# Nanobody design against a Porphyromonas transcriptional regulator

The target was a Porphyromonas transcriptional regulator, a predicted component of a viral defense system.

Target sequence (possibly a single domain): MVYGTFIESVLAEGRLTFSREELISRGVSPELVKRTISRYTQLGKLYSIRQGFYAIVTPEFSTQNRVPEVLFIDDLMKYLHTPYYVSLLSAAALHGAGHQQPMSFFVTQSGTKIRNIETGKHLIDFTLSQHWESESVMTLKTRTGYIQVSTPEATIFDLVISQKKIGLGRSIEVIQELTDIIQKSKMRSLVRFYPVAIRQRVGYILDFIGVDSTIIESSLKSEILHKVPFSLSKPRVGTADEKWKVIMNETITTDIL

Starting nanobody, numbered sequentially along the chain: QVQLVESGGGLVQAGGSLRLSCTASGRTSGIEQMAWFRQAPGKEREFLATVFWDDGDTYYMDSVKGRFTISRDKGKNTVYLQMDSLKPEDTAVYYCTAGVWDTGFERYWGQGTQVTVSS

Predicted starting complex, target first:
Amino acid sequence: MVYGTFIESVLAEGRLTFSREELISRGVSPELVKRTISRYTQLGKLYSIRQGFYAIVTPEFSTQNRVPEVLFIDDLMKYLHTPYYVSLLSAAALHGAGHQQPMSFFVTQSGTKIRNIETGKHLIDFTLSQHWESESVMTLKTRTGYIQVSTPEATIFDLVISQKKIGLGRSIEVIQELTDIIQKSKMRSLVRFYPVAIRQRVGYILDFIGVDSTIIESSLKSEILHKVPFSLSKPRVGTADEKWKVIMNETITTDIL
Amino acid sequence: QVQLVESGGGLVQAGGSLRLSCTASGRTSGIEQMAWFRQAPGKEREFLATVFWDDGDTYYMDSVKGRFTISRDKGKNTVYLQMDSLKPEDTAVYYCTAGVWDTGFERYWGQGTQVTVSS
């Protein structure tokens, strides 16, 4: 199979990426594959996302010479044999929340930790999670197929868990926008799968932004609450909130609203 | 193809230490990372730690951080897991795994080694 016919077949499947193995499996010799990839990379018609995995630069992407991550993340994670979901600020953006496009594309993965992808064209940040509930993930349709994405409800919890990576202030801003689209029934089914400390912090945030925290509060009625810091980036000092037992060790910037 | 063989498991009293080893053989030139998992009876397999082969950078789960240390010897194609301050909860079969680039990216697993921590 000649390279042009192979690329046409990939595009006909609605995909913008391929692996070296796919090209070899379609009858192109390993030696020819190496030279062909090198040639078309020099022509700007493809580029490497990571070892053995390439993006096809179609005319619509030729000005930026870059394919958006949402159009290949499912293909990439299949190549890496790793369950995933788009998470954090990237999931929030897909749900219509957030003020700015995130600089990194955030992915939560299972299995073994994958090294972040940091190239001139892509910043893909991987967070390892041992387990997540099927209810915390939903499927979204894209031009190239389907991707896995955290639900708005799960994204709220994930933003609090990953506050050191995201920034506590930015997490709270995005959470406020996400609360406009959460469903109470989904929140109710999901909340008990998160650690008590995370529920304490989320409950505190919801009260601070003036959103009903009853579902979180009810999930904690059978729990013994210990004092936990609000910010994971600051020393564990300060007055604890009486209701949630959250130590206010970082001042929230109030311009969120 | 890559084969992984674990060793160093056994019986140890709580508070003790063990060092696990896992040696890769076969087509090993493309190892990107090696990692340790464990599985206790009746529980799901649990990721513990990864070492990245090129620079030795590491990643640990919080449950073992500070007690377990992953390391590698590139010359011997061997990954180690030093386990200190062992608890009965650490009783499990420990599995080595390797992510290897060859013609594609493939993941290989060892057969596992039993670690039993008595109280």
């Amino acid at each position: 199979m000649v390279y042009g016919t192979f690329i046409e077949s990939v595009l006909a499947e609605g995909r913008l990426t391929f692996s070296r193995e796919e090209l070899i499996s379609r009858g192109v010799s390993p030696e020819l594959v190496k030279r062909t990839i090198s040639r078309y990379t020099q022509l700007g018609k493809l580029y490497s996302i990571r070892q053995g995995f390439y993006a096809i630069v179609t005319p619509e992407f030729s000005t930026q010479n870059r394919v958006p991550e949402v159009l290949f993340i499912d293909d990439l994670m299949k190549y890496l044999h790793t369950p995933y979901y788009v998470s954090l600020l990237s999931a929030a953006a897909l749900h219509g929340a957030g003020h700015q496009q995130p600089m990194s594309f955030f992915v939560t993965q299972s299995g073994t930790k994958i090294r972040n992808i940091e190239t001139g064209k892509h910043l893909i940040d991987f967070t390892l999670s041992q387990h997540w509930e099927s209810e915390s993930v939903m499927t979204l349709k894209t031009r190239t197929g389907y991707i896995q994405v955290s639900t708005p409800e799960a994204t709220i919890f994930d933003l609090v868990i990953s506050q050191k990576k995201i920034g506590l202030g930015r997490s709270i801003e995005v959470i406020q926008e996400l609360t406009d689209i959460i469903q109470k029934s989904k929140m109710r089914s999901l909340v008990r799968f998160y650690p008590v400390a995370i529920r304490q912090r989320v409950g505190y945030i919801l009260d601070f932004i003036g959103v009903d925290s009853t579902i979180i509060e009810s999930s904690l009625k059978s729990e013994i609450l210990h004092k936990v810091p609000f910010s994971l980036s600051k020393p564990r000092v300060g007055t604890a909130d009486e209701k949630w037992k959250v130590i206010m060790n970082e001042t929230i910037t109030t311009d969120i609203l | 193809q890559v084969q992984l063989v674990e060793s160093g498991g056994g019986l140890v009293q709580a508070g003790g230490s063990l060092r696990l080893s896992c040696t890769a053989s076969g087509r090993t030139s493309g190892i990107e990372q090696m990692a340790w998992f464990r599985q206790a009876p009746g529980k799901e397999r649990e990721f513990l730690a990864t070492v990245f082969w090129d620079d030795g950078d590491t990643y640990y789960m919080d449950s073992v951080k500070g007690r377990f240390t992953i390391s590698r010897d590139k010359g011997k194609n061997t990954v180690y897991l030093q386990m200190d301050s062992l608890k009965p909860e650490d009783t499990a079969v420990y599995y080595c795994t390797a992510g290897v680039w060859d013609t594609g990216f493939e993941r290989y697993w060892g057969q596992g080694t039993q670690v039993t921590v008595s109280s």

All structures and binding changes here were computed, and none was measured in the lab.

## CDR1 and CDR3 around the target's R50

With Q33R/W101Y in round 1, the binder's predicted affinity fell relative to the starting design, and the pair was dropped. In CDR1, R33 kept the hydrogen bond Q33 had made to the target's T112, but brought a positive charge near the target's R50. In CDR3, W101 had rested against the target's R20, Q51 and G52, whereas Y101 hydrogen-bonded to R50 and touched Q51 and Y79. The binder's R107 also traded the target's T112 for the backbone of H81. Charge repulsion or the smaller ring could have been responsible.

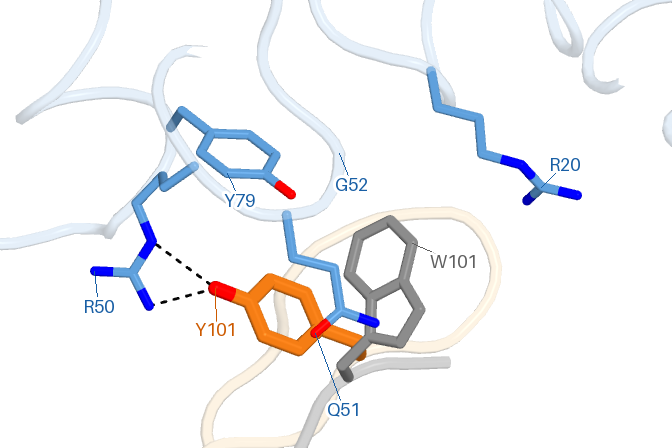
W101Y beside the target's R20, R50, Q51, G52 and Y79, with the old side chain gray, the new one orange and target residues blue. Dashes in these pictures mark polar contacts in a single prediction; the discussion ignores those that don't recur across predictions.

## CDR2 and CDR1 at the target's R115 and R50

In round 2, F52N yielded a binder predicted to grip far less firmly than the starting design. The CDR2 residue F52 had lain against the target's R115, and the variant could not be placed with confidence. Aromatic rings pair well with arginine's flat, charged end, and asparagine probably offered too little surface.

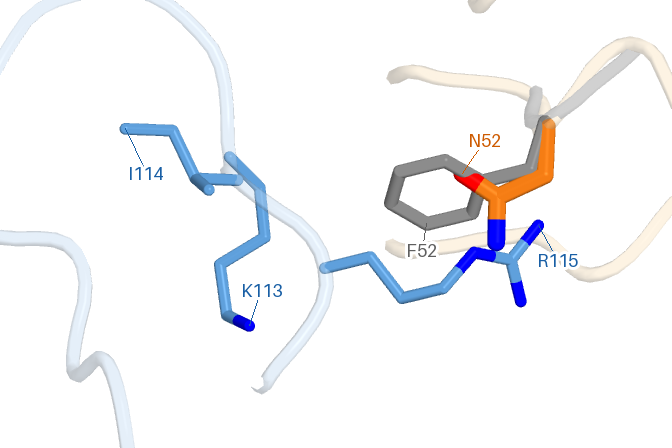
F52N laid onto the earlier pose, near the target's K113, I114 and R115.

The complex bearing E32Q/A35Q, in round 3, was predicted to be far looser than the starting one, and its geometry was uncertain. In CDR1, E32 had formed a salt bridge with the target's R50, and A35 had grazed the target's T112. The lost charge or crowding at position 35 might have mattered, but the two were not separated.

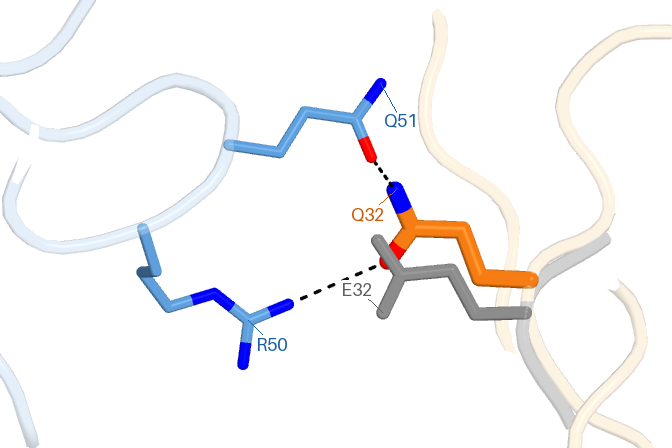
E32Q near the target's R50 and Q51.

For F52I in round 4, the model indicated severely impaired binding, with no reliable pose. Isoleucine is hydrophobic but branched and has no ring, which suggested that hydrophobicity alone was not enough beside the target's R115.

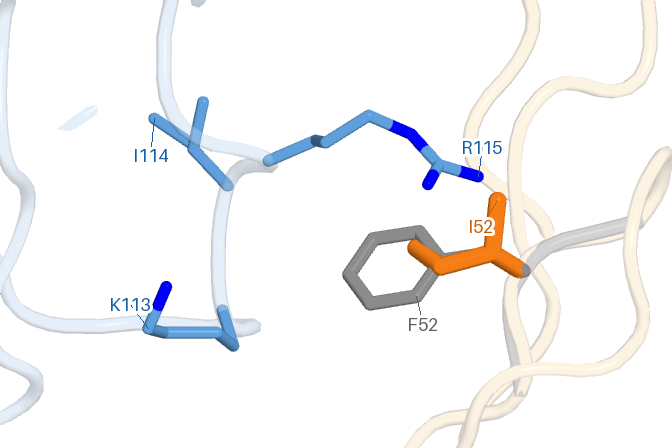
F52I laid onto the earlier pose, near the target's K113, I114 and R115.

Round 5 concerned F52Y, and predicted binding improved. Tyrosine kept the ring against the target's R115 and added a hydrogen bond to the backbone of K113, a plausible source of the gain. This variant became the best design so far.

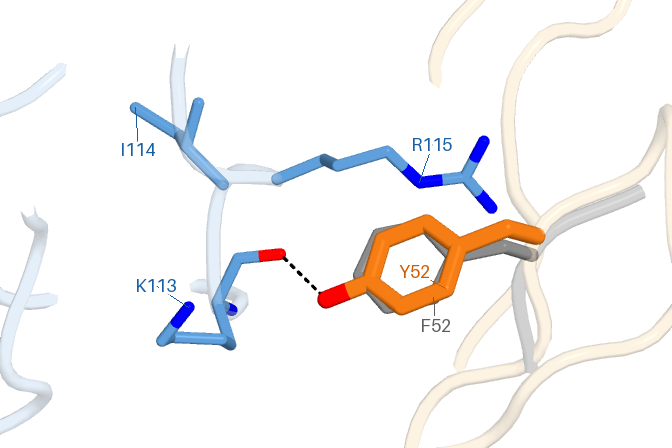
F52Y beside the target's K113, I114 and R115.

Round 6 brought Y52E, and computed affinity worsened sharply, so Y52 stayed. Tyrosine had engaged the target's K113 and R115, but the glutamate variant found no dependable binding mode. A charge complementary to those residues apparently could not substitute for a ring.

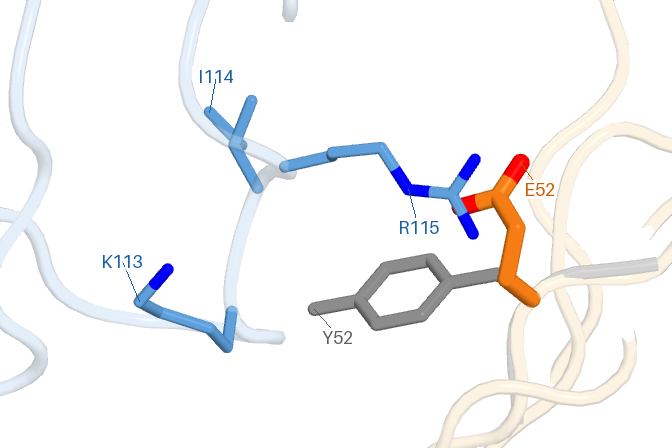
Y52E laid onto the earlier pose, near the target's K113, I114 and R115.

With E32L in round 7, predicted affinity dropped far below that of the best design so far. Leucine could not reproduce glutamate's salt bridge to the target's R50, and it put a nonpolar group in polar surroundings. Without a trustworthy pose, the cause remained unsettled.

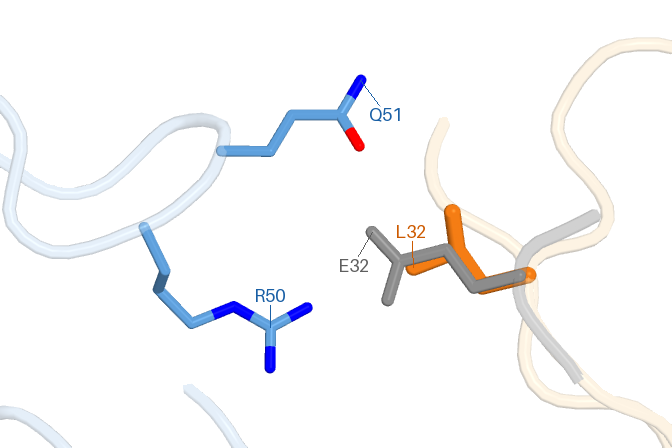
E32L near the target's R50 and Q51.

In round 8, D54P gave a binder expected to hold the target much less firmly, and its position was unresolved. D54 had been one of two CDR2 aspartates forming salt bridges with the target's R115. Proline removed that charge and may also have distorted the loop. E32 and D54 were both retained.

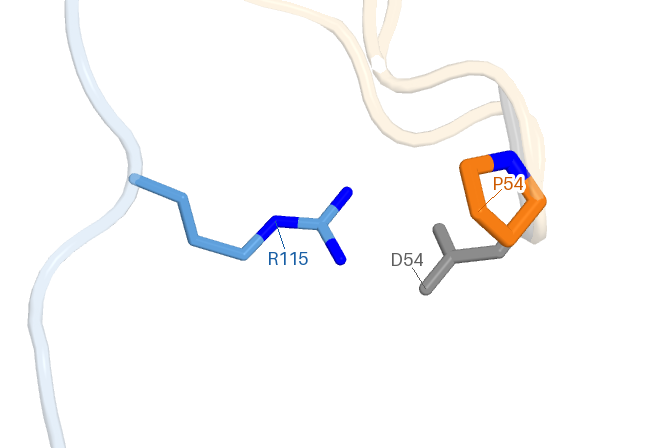
D54P laid onto the earlier pose, near the target's R115.

## CDR3 and its neighbors, from the target's E21 to H81

The complex bearing F105I, in round 9, was predicted to be about as tight as with the best design so far, and the replacement was not kept. Like phenylalanine, isoleucine touched the target's Y79 and made a backbone hydrogen bond to H81, but it no longer reached L80. The binder's A35 also left the target's T112, while its E106 moved clear of the target's like-charged E21. These changes may have balanced out.

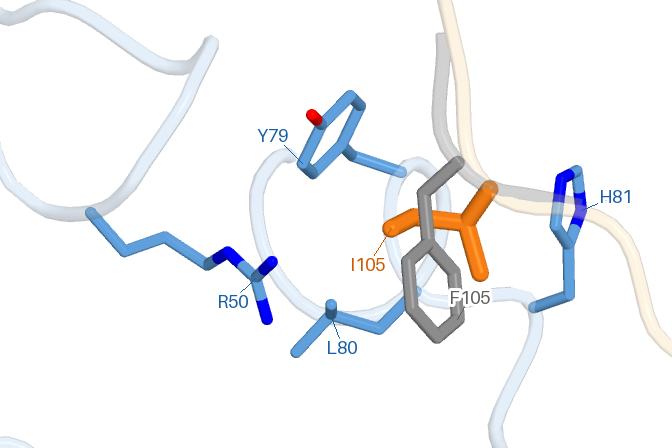
F105I beside the target's R50, Y79, L80 and H81.

For Y52W/F105Y in round 10, the model pointed to improved binding, and both replacements were carried forward. W52 gave up the hydrogen bond to the target's K113 backbone but lay against both K113 and R115, and the binder's framework residue F47 also reached K113. Y105 preserved phenylalanine's contacts with the target's Y79, L80 and H81. The binder lost its E32 salt bridge to the target's R50, along with the A35 contact and R107 hydrogen bond to T112. Broader packing may have outweighed these losses, though neither replacement was tested alone.

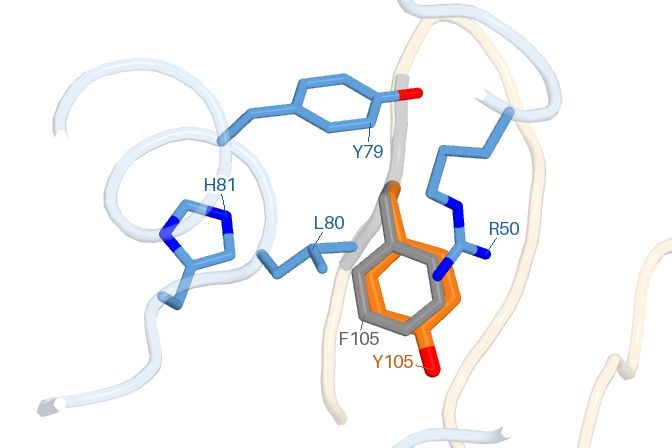
F105Y beside the target's R50, Y79, L80 and H81.

Round 11 examined E106H, and predicted binding held roughly steady, so E106 remained. Glutamate had sat close to the target's E21, which histidine only brushed. Removing this apparent repulsion brought no clear benefit, suggesting that it had cost little.

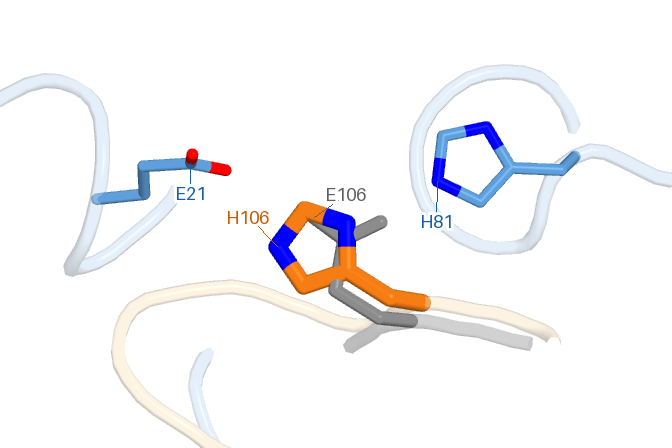
E106H near the target's E21 and H81.

Round 12 introduced E32R/T103S, and computed affinity was essentially maintained. The pair was not adopted. E32 had by then only skimmed the target's R50, and R32 hydrogen-bonded to the target's Q51 instead. T103 had lightly touched the target's R20, E21 and I24, and serine kept just the faint contact with E21. Position 32 thus did not strictly need a negative charge in this background, and the contacts did not fully explain its earlier sensitivity.

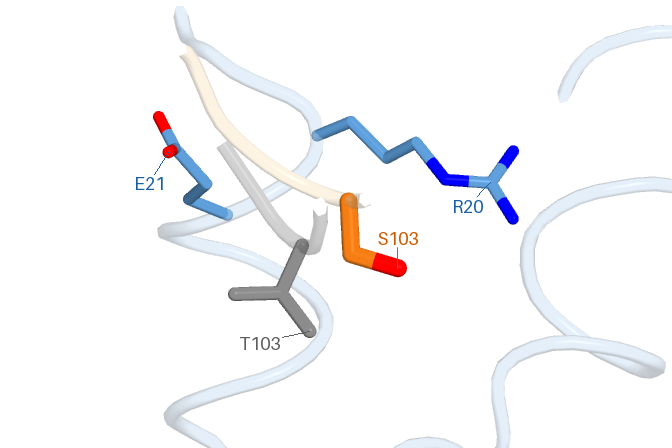
T103S near the target's R20 and E21.

With R107L in round 13, predicted affinity rose, giving a new best design so far. Arginine had leaned on the target's T112, whereas leucine settled against the target's H81, and the binder's E32 regained its salt bridge with the target's R50. A compact, uncharged side chain may have better suited this arginine- and lysine-rich face.

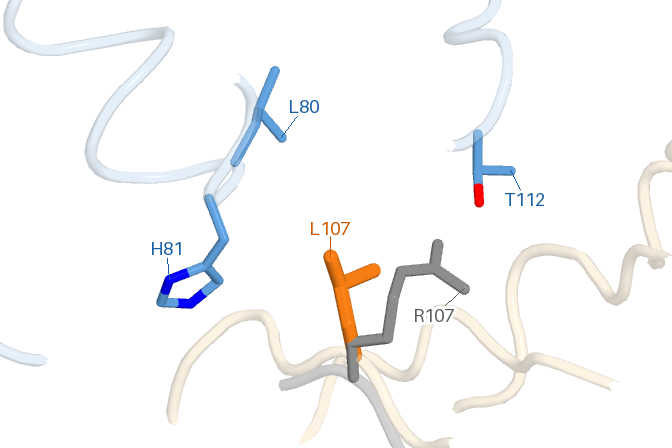
R107L beside the target's L80, H81 and T112.

## CDR2 along the target's K113 and R115

In round 14, D55S/Y59F yielded a binder predicted to grip far less firmly than the best design so far, with no credible pose, and it was discarded. D55 had formed a salt bridge with the target's R115, and Y59 had rested on the target's K113. Losing the charge was a plausible cause, but the missing tyrosine hydroxyl could also have contributed.

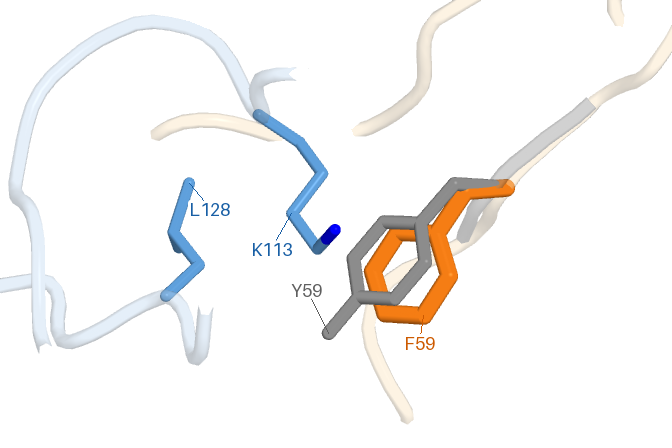
Y59F laid onto the earlier pose, near the target's K113 and L128.

## The interface as a whole

The best design overall carried F52W/F105Y/R107L. It was predicted to bind far better than the starting nanobody, with a confidently modelled interface.

Its sequence: QVQLVESGGGLVQAGGSLRLSCTASGRTSGIEQMAWFRQAPGKEREFLATVWWDDGDTYYMDSVKGRFTISRDKGKNTVYLQMDSLKPEDTAVYYCTAGVWDTGYELYWGQGTQVTVSS

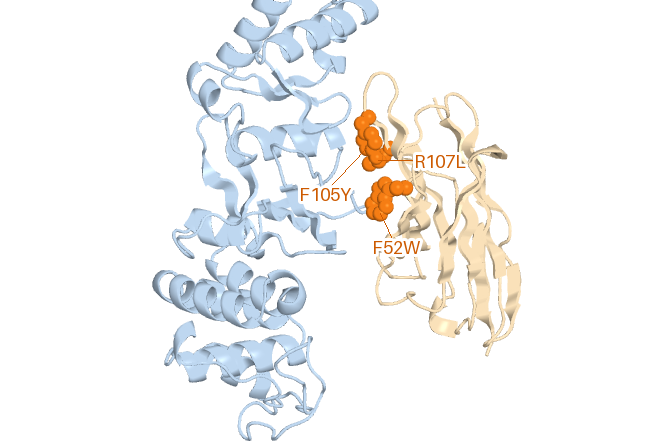
The final complex, with the target pale blue, the binder pale orange and side chains that differ from the start as orange spheres.

At the target's K113 and R115, the predictions favored an aromatic ring at binder position 52, supported by D54, D55 and Y59. The binder's framework residues F37, F47 and M61 covered the nearby target surface at G111, T112, L128 and Q130, but were never varied.

In CDR3, the predictions favored leucine over arginine at 107, against the target's H81, and tolerated aromatic or aliphatic bulk at 105, against the target's Y79. The binder's W101 stayed against the target's R20, Q51 and G52. Glutamate at 32, facing the target's R50, was the safest choice, although its salt bridge came and went.

The predictions argued against asparagine, isoleucine or glutamate at binder position 52, leucine at 32 and proline at 54. They also disfavored Q33R/W101Y, E32Q/A35Q and D55S/Y59F as pairs.